# Substitutions at a nanobody interface with a Massilia receiver domain

The surface covered by the binder consisted mainly of two helical stretches and a loop lying between them, with acidic side chains set beside a methionine-rich hydrophobic patch. It belonged to a response regulator receiver domain-containing protein from an unclassified Massilia, and the binder was a nanobody (VHH) of 113 residues. All structures and binding outcomes here were predicted by computation, and none came from an assay.

Target sequence: MSSSPHRIALVENDLPTNRALARLLRAHGYAVDAFVSAEQLLTLAPGATFDCLLLDIDLDGMSGLALQEMLVHQGDRTPVIFITGRDHPEARQRATRLGCSSFLCKPVSSALLVAAIRSATAGLPLH

Starting nanobody: DVQLQASGGGSVQAGGSLRLSCVASQNISDLVAMGWYRQVPGSQRERVALIVRFIKEYAGSVEGRFTISRDNAKNSIYLQMNNLKPEDSAVYYCRAIGRTTYWGQGTQVTVSS

Predicted starting complex, target first:
């Protein structure tokens, strides 16, 4: 039985950023499912299992924070890393209360992002 | 396609209240999210309130004053707007989000000081 890489769900509404992040993560060996909205994730991947969610807070519809709150309410313990263009203390506090793994501000370096994912997926087996 | 009909706009003095309604042509239980956005001339539409299942999310500027609600039996959502301010004056749009996004026609809200 061969192992599979950790599977990341990426949610980012800005297509150039979405594609750049997906390419970067794949170059580091992750399996990446990329979505342009929280709603697209909920519609296209019901019941899908991810090792980590990488969420933009500043989404056009449902925010990344509201998505995490929904998942937590449903008992989903998948680690969440937030990426945001603005560091608002209220958003950081809410993310912390919801139990996010990391809260990162754009622009984020590849090294910082990969380190955050490694920390979030520590102890999870490869698939 | 989902068709959305928004109503309930009008003119009101500051401190007043209005209730917006949006009726969908299809069963709203099939939609991921529904909500209200607003736009003043020369600006982008901004999210005012969104409801996804049981999660309600509000813009900071309206939290505590506006309440979104859903009535699945009437295929409708509502926006109760209390303690209105001149800054709330805008065209308000109903939005439905599923695999694609749908917009209703706007309804004007005007709040005079």

Residues were numbered sequentially along each chain, without an antibody numbering scheme. In the starting model, the binder's CDR1 and CDR3 loops met the target helix carrying E39 and T43, while CDR2 covered target M62, E69, M70 and H73. Binder framework residues Y37 and R47 hydrogen-bonded to the backbone of target D60 and G61, respectively. Salt bridges joined binder E57 to target R94 and binder R95 to target D60. Each mutant was made from, and compared with, the best design up to that point, called the reference.

## CDR3 and the helix carrying E39

The G98A mutant, modelled in complex with the target, was seemingly no different as a binder. Glycine at this CDR3 position only grazed target T43, and so did alanine, suggesting that the added methyl group found little to rest against. The starting design remained the reference.

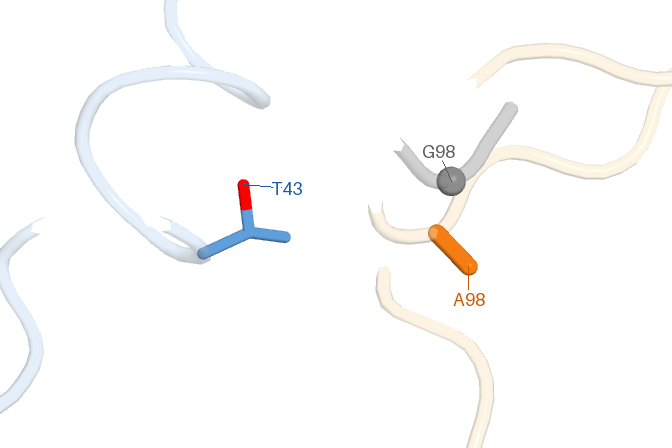
G98A is shown near target T43, with the old side chain gray, the new one orange and the target residue blue. These views use one predicted model apiece and draw its polar contacts as dashes; only those that persist from model to model count as bonds in the text.

I97S/R99A, also in CDR3, was computed to be a probable improvement. S97 kept the isoleucine's contact with target E39 and added a hydrogen bond, while A99 lay against target L44 instead of T43. Binder A33 gained contact with E39, binder R95 formed a salt bridge to it, and the backbones of binder G98 and target Q40 became hydrogen-bonded. Smaller side chains may have let the loop settle closer, although neither substitution was tested alone. Both were carried forward.

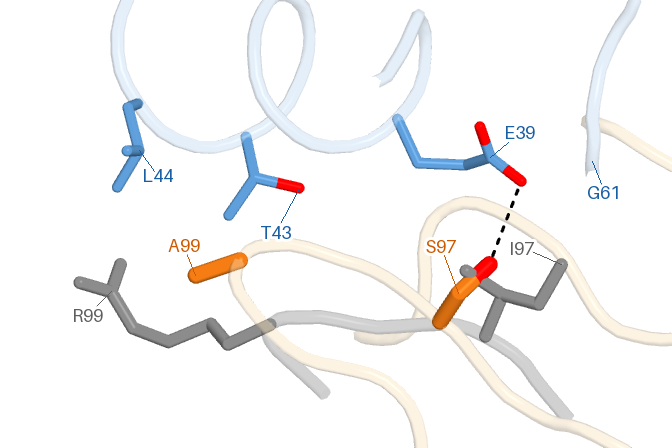
I97S and R99A are shown with target E39, T43, L44 and G61.

Against the target, L50I/S97A/G98F was predicted to perform worse than the reference. In CDR2, I50 touched target G61 where leucine had touched M62. A97 lacked the hydroxyl that had bonded to target E39, and F98 lost the backbone bond to Q40 while scarcely reaching T43. Binder V32 also lost contact with target E39 and L42. Any of these losses could have contributed, and the mutant was dropped.

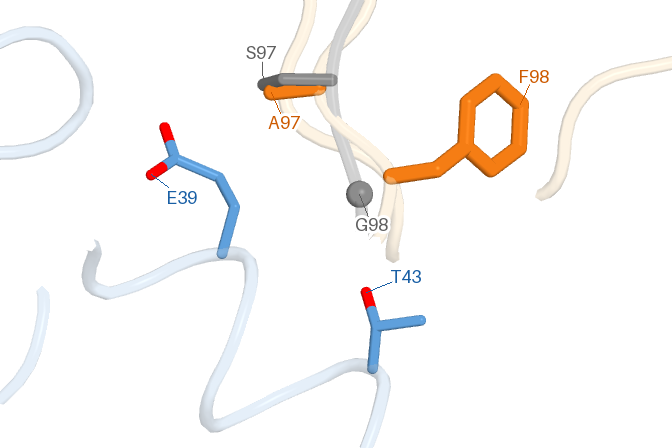
S97A and G98F are shown with target E39 and T43.

Modelled in the complex, A33S/G98A appeared to be a stronger binder. In CDR1, S33 retained the alanine's contact with target E39 and added a hydrogen bond, as suits a hydroxyl beside a carboxylate, although binder S97 lost its own bond to E39. A98 preserved the backbone bond to target Q40, and binder A99 gained contact with T43. The earlier neutrality of G98A pointed toward S33, but that comparison involved a different background. The double mutant became the reference.

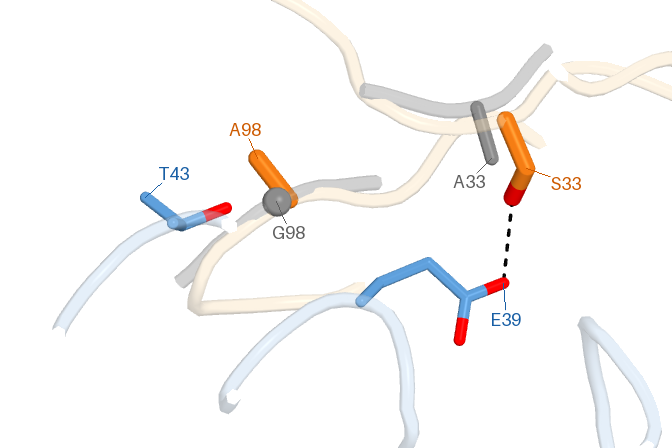
A33S and G98A are shown with target E39 and T43.

## CDR2, the methionine patch and the flanking loops

F54Y/A98Y was, by prediction, probably a worse binder. In CDR2, F54 had rested on target M70 and H73, whereas tyrosine kept the H73 contact and hydrogen-bonded to the M70 backbone. Y98 exchanged the backbone bond to target Q40 for one to T43 and lay against that residue, which binder A99 no longer did. The new bonds apparently did not repay the contacts they replaced, and neither substitution was kept.

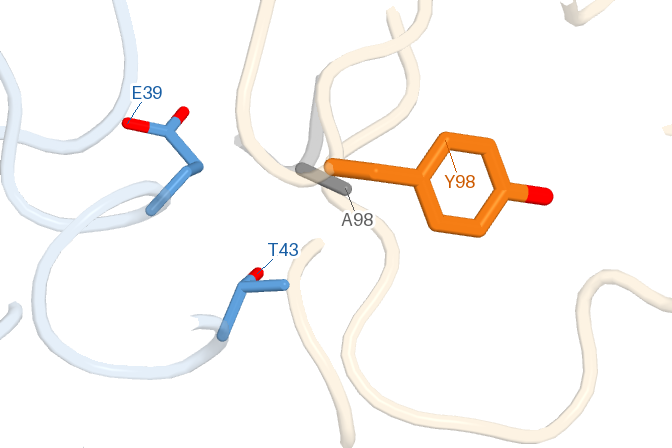
A98Y is shown with target E39 and T43.

V52A performed better than the reference in the predictions and replaced it. Valine at this CDR2 position had pressed on target M62, whereas alanine made only glancing contact with M62 and M70. Meanwhile, the salt bridge between binder E57 and target R94, present at the start but since lost, returned. Removing bulk plausibly allowed CDR2 to sit more favorably, despite the reduced contact at position 52 itself.

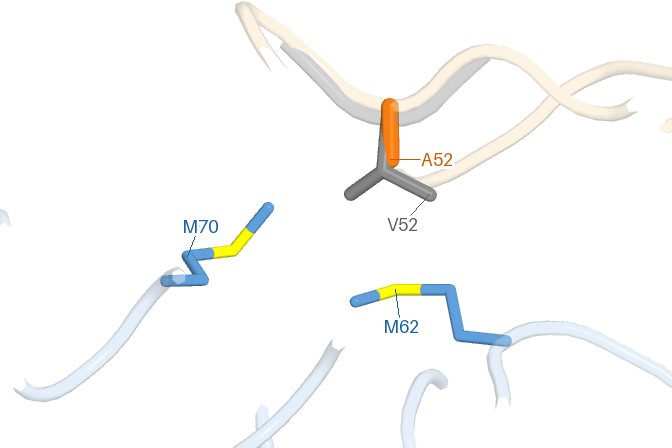
V52A is shown with target M62 and M70.

The modelled A52Y/F54Q/A98L mutant seemed a far weaker binder and was discarded. Y52 lay against target M62 and M70, but Q54 lost the phenylalanine's contact with H73 and found no steady partner. L98, like alanine, only skimmed target E39, Q40 and T43, and binder A99 lost a backbone hydrogen bond to T43. Crowding at position 52 would fit the benefit of V52A, although loss of the ring at 54 could also have mattered.

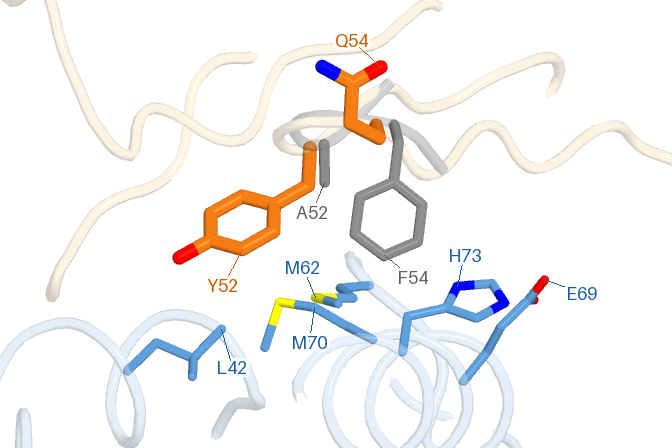
A52Y and F54Q are shown with target L42, M62, E69, M70 and H73.

L31F was computed to be a probably neutral change. Neither leucine nor phenylalanine at this CDR1 position made lasting contact with the target, so the larger ring presumably had nothing to act on. The reference kept L31.

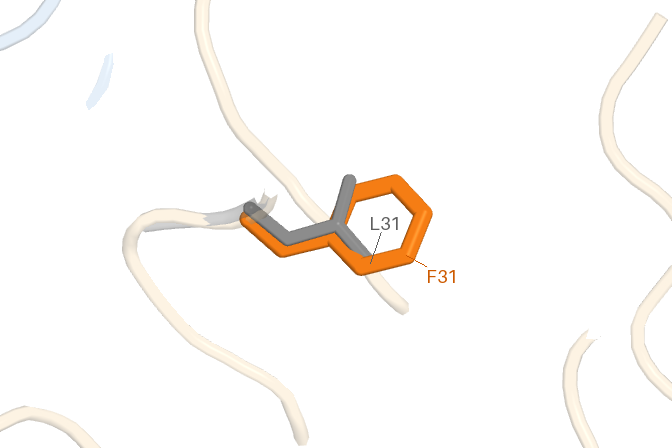
L31F is shown with no target residue close enough to be drawn.

Against the target, A52K/R95Q was predicted to perform far worse than the reference. A52 had sat lightly against target M62 and M70, and binder R95 in CDR3 had formed a salt bridge with E39. The mutant could not be placed reliably on the target, so its contacts were unknown. A long, charged side chain beside the methionines and the removal of a charge partner for E39 were both plausible causes. Neither substitution was retained.

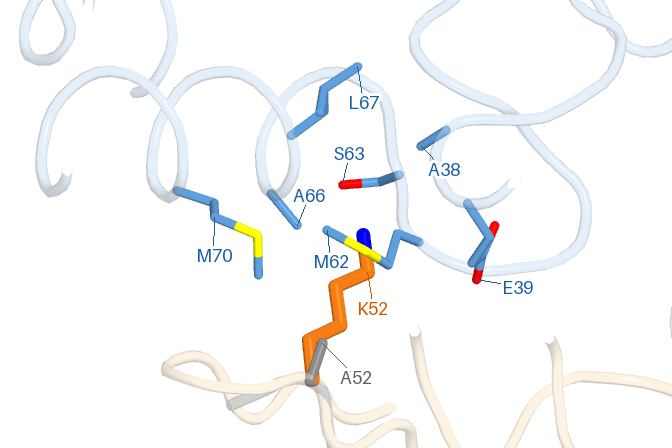
A52K, laid onto the earlier design's pose, is shown with target residues including E39, M62, A66 and M70.

In its modelled complex, I55F was seemingly a weaker binder. Isoleucine at this CDR2 position had contacted target A66, E69 and M70. Phenylalanine kept A66 and M70 but exchanged E69 for M62. Since both side chains are hydrophobic, the result suggested that the compact, branched shape fitted this helix better than a flat ring. I55 stayed.

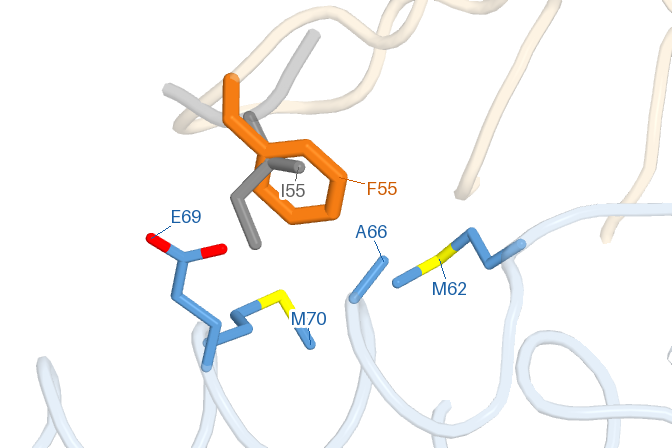
I55F is shown with target M62, A66, E69 and M70.

F54Y/S97K was probably a much worse binder, according to the prediction. Y54 kept the contact with target H73 and added Q74, while K97 touched target E39 as serine had, without forming a salt bridge. The losses lay elsewhere: binder Y37 gave up its bond to the target D60 backbone, and binder E57 its salt bridge with R94. This suggested a wider shift of the interface that could not be assigned to either substitution. The reference was unchanged.

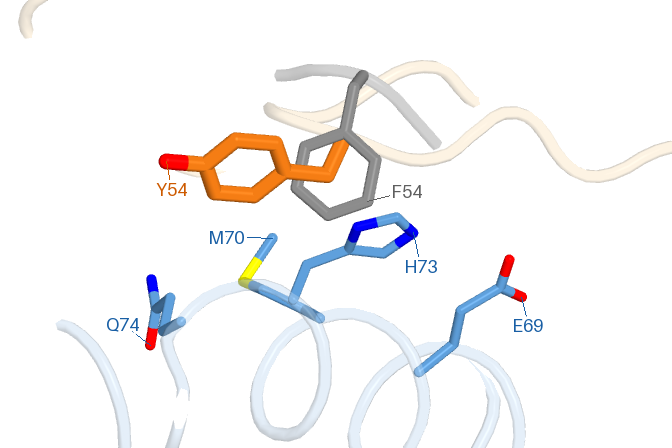
F54Y is shown with target E69, M70, H73 and Q74.

F54A/E57D was expected to perform worse than the reference and was set aside. A54 no longer reached target H73. Binder E57 had hydrogen-bonded to both the backbone and side chain of target S63, touched A66 and paired with R94, whereas aspartate barely reached them. Binder A99 also lost its backbone bond to target T43. Aspartate has the same charge but is one methylene shorter, so reach probably mattered, although its effect was not separated from that of F54A.

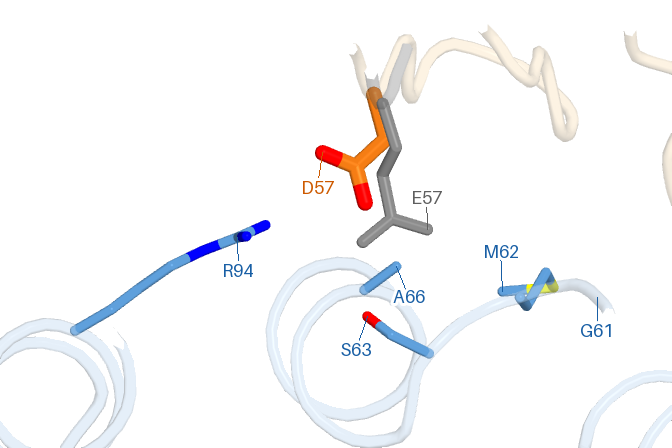
E57D is shown with target G61, M62, S63, A66 and R94.

## CDR1 and the surroundings of E39

The V32R mutant, modelled with the target, appeared to bind far more weakly. Arginine kept the valine's contacts with target E39 and L42 and added a hydrogen bond to the L42 backbone. However, binder R95 lost its salt bridge with E39, and binder A99 lost both its packing and its backbone bond with T43. The long cationic side chain may have disturbed the neighboring CDR3, and it was not kept.

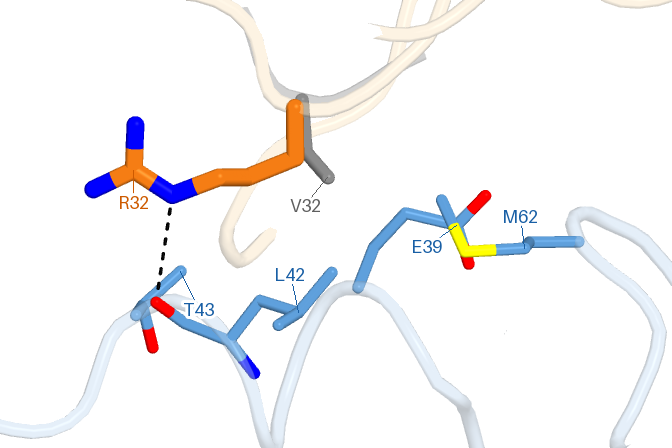
V32R is shown with target E39, L42, T43 and M62.

V32P/S97I/T101S was predicted to be a likely gain in binding. P32 retained contact with target E39 but not L42, and I97, restoring the starting residue, lay against E39 as serine had. Position 101 in CDR3 had no steady target contact before or after. Binder R95 switched its salt bridge from target E39 to D60 and also bonded to the D60 backbone, while binder A99 lost its backbone bond to T43. The rearranged arginine or a stiffer CDR1 could have helped, but no substitution was isolated. All three entered the reference.

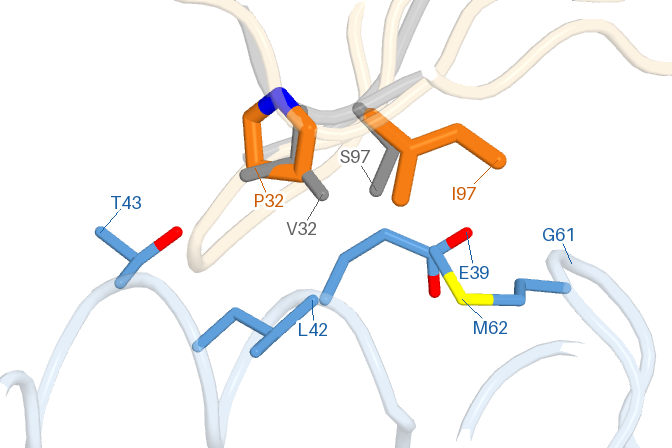
V32P and S97I are shown with target E39, L42, T43, G61 and M62.

Against the target, S33N/L50V was computed to perform far worse than the reference. N33 still touched and hydrogen-bonded to target E39, but the shorter V50 scarcely reached G61 and M62, which leucine had covered. Binder P32 lost contact with E39, and binder F54 with M70. Looser packing at 50 or displacement by the larger residue at 33 could have been responsible. The mutant was dropped.

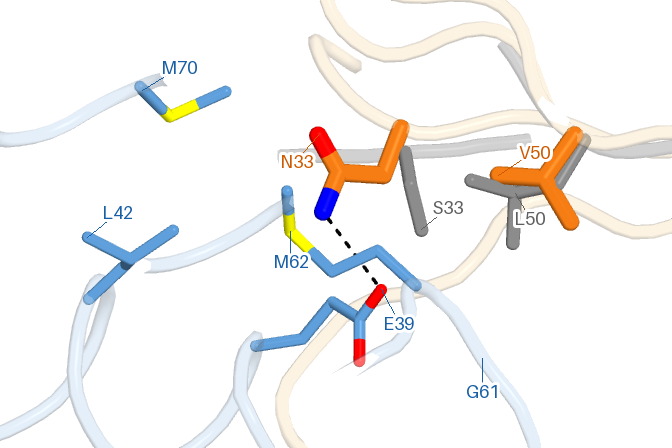
S33N and L50V are shown with target E39, L42, G61, M62 and M70.

Once modelled in the complex, P32T/R53S/A98K seemed about the same as a binder. T32 kept the contact with target E39, added L42 and hydrogen-bonded to T43. In CDR2, S53 largely gave up the arginine's contact with target M70, while K98 rested on T43, which alanine had only brushed. Gains and losses may have cancelled, or each may have been small. The reference stood.

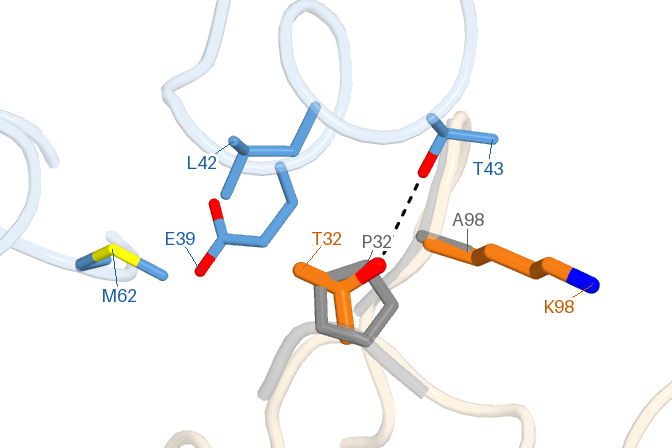
P32T and A98K are shown with target E39, L42, T43 and M62.

## The whole interface

The best design overall was the reference established by V32P/S97I/T101S. It differed from the start by V32P/A33S/V52A/G98A/R99A/T101S and was predicted to bind far better, with a confidently modelled interface.

Final nanobody: DVQLQASGGGSVQAGGSLRLSCVASQNISDLPSMGWYRQVPGSQRERVALIARFIKEYAGSVEGRFTISRDNAKNSIYLQMNNLKPEDSAVYYCRAIAATSYWGQGTQVTVSS

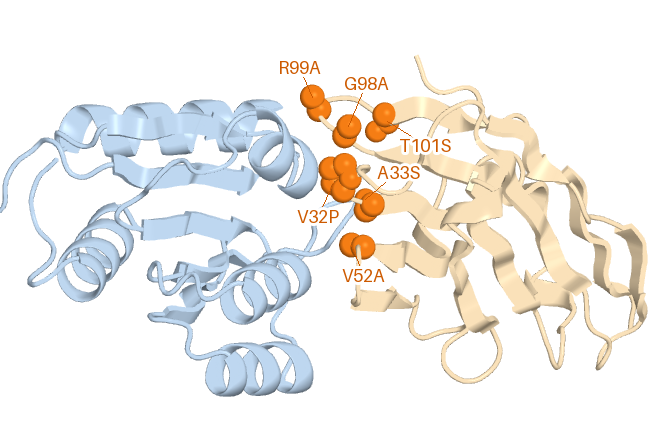
The final complex is shown with the target pale blue, the binder pale orange and the side chains that differ from the start as orange spheres.

Along the target's central loop, the predictions favored polar side chains with sufficient reach. Binder E57 engaged target S63 and nearby R94, and binder R95 paired with D60. Binder Y37 and R47 bonded to the loop's backbone, although neither was varied. Over the hydrophobic patch, the favored binder residues were leucine at 50, phenylalanine at 54 and isoleucine at 55, with a small alanine at 52. Along the helix carrying target E39, they were a compact, uncharged residue at 32, a hydrogen-bonding serine at 33, isoleucine or serine at 97 depending on the background, and alanine at 99 against T43 and L44.

The predictions most directly disfavored arginine at binder position 32 and phenylalanine at 55. Combined mutants also argued, less specifically, against large residues at 52, aromatic residues at 98, lysine at 97, shortening at 50 or 57, and replacing F54 or R95. Overall, they favored side chains that fitted while preserving the surrounding interface, since an added local contact often came with losses elsewhere.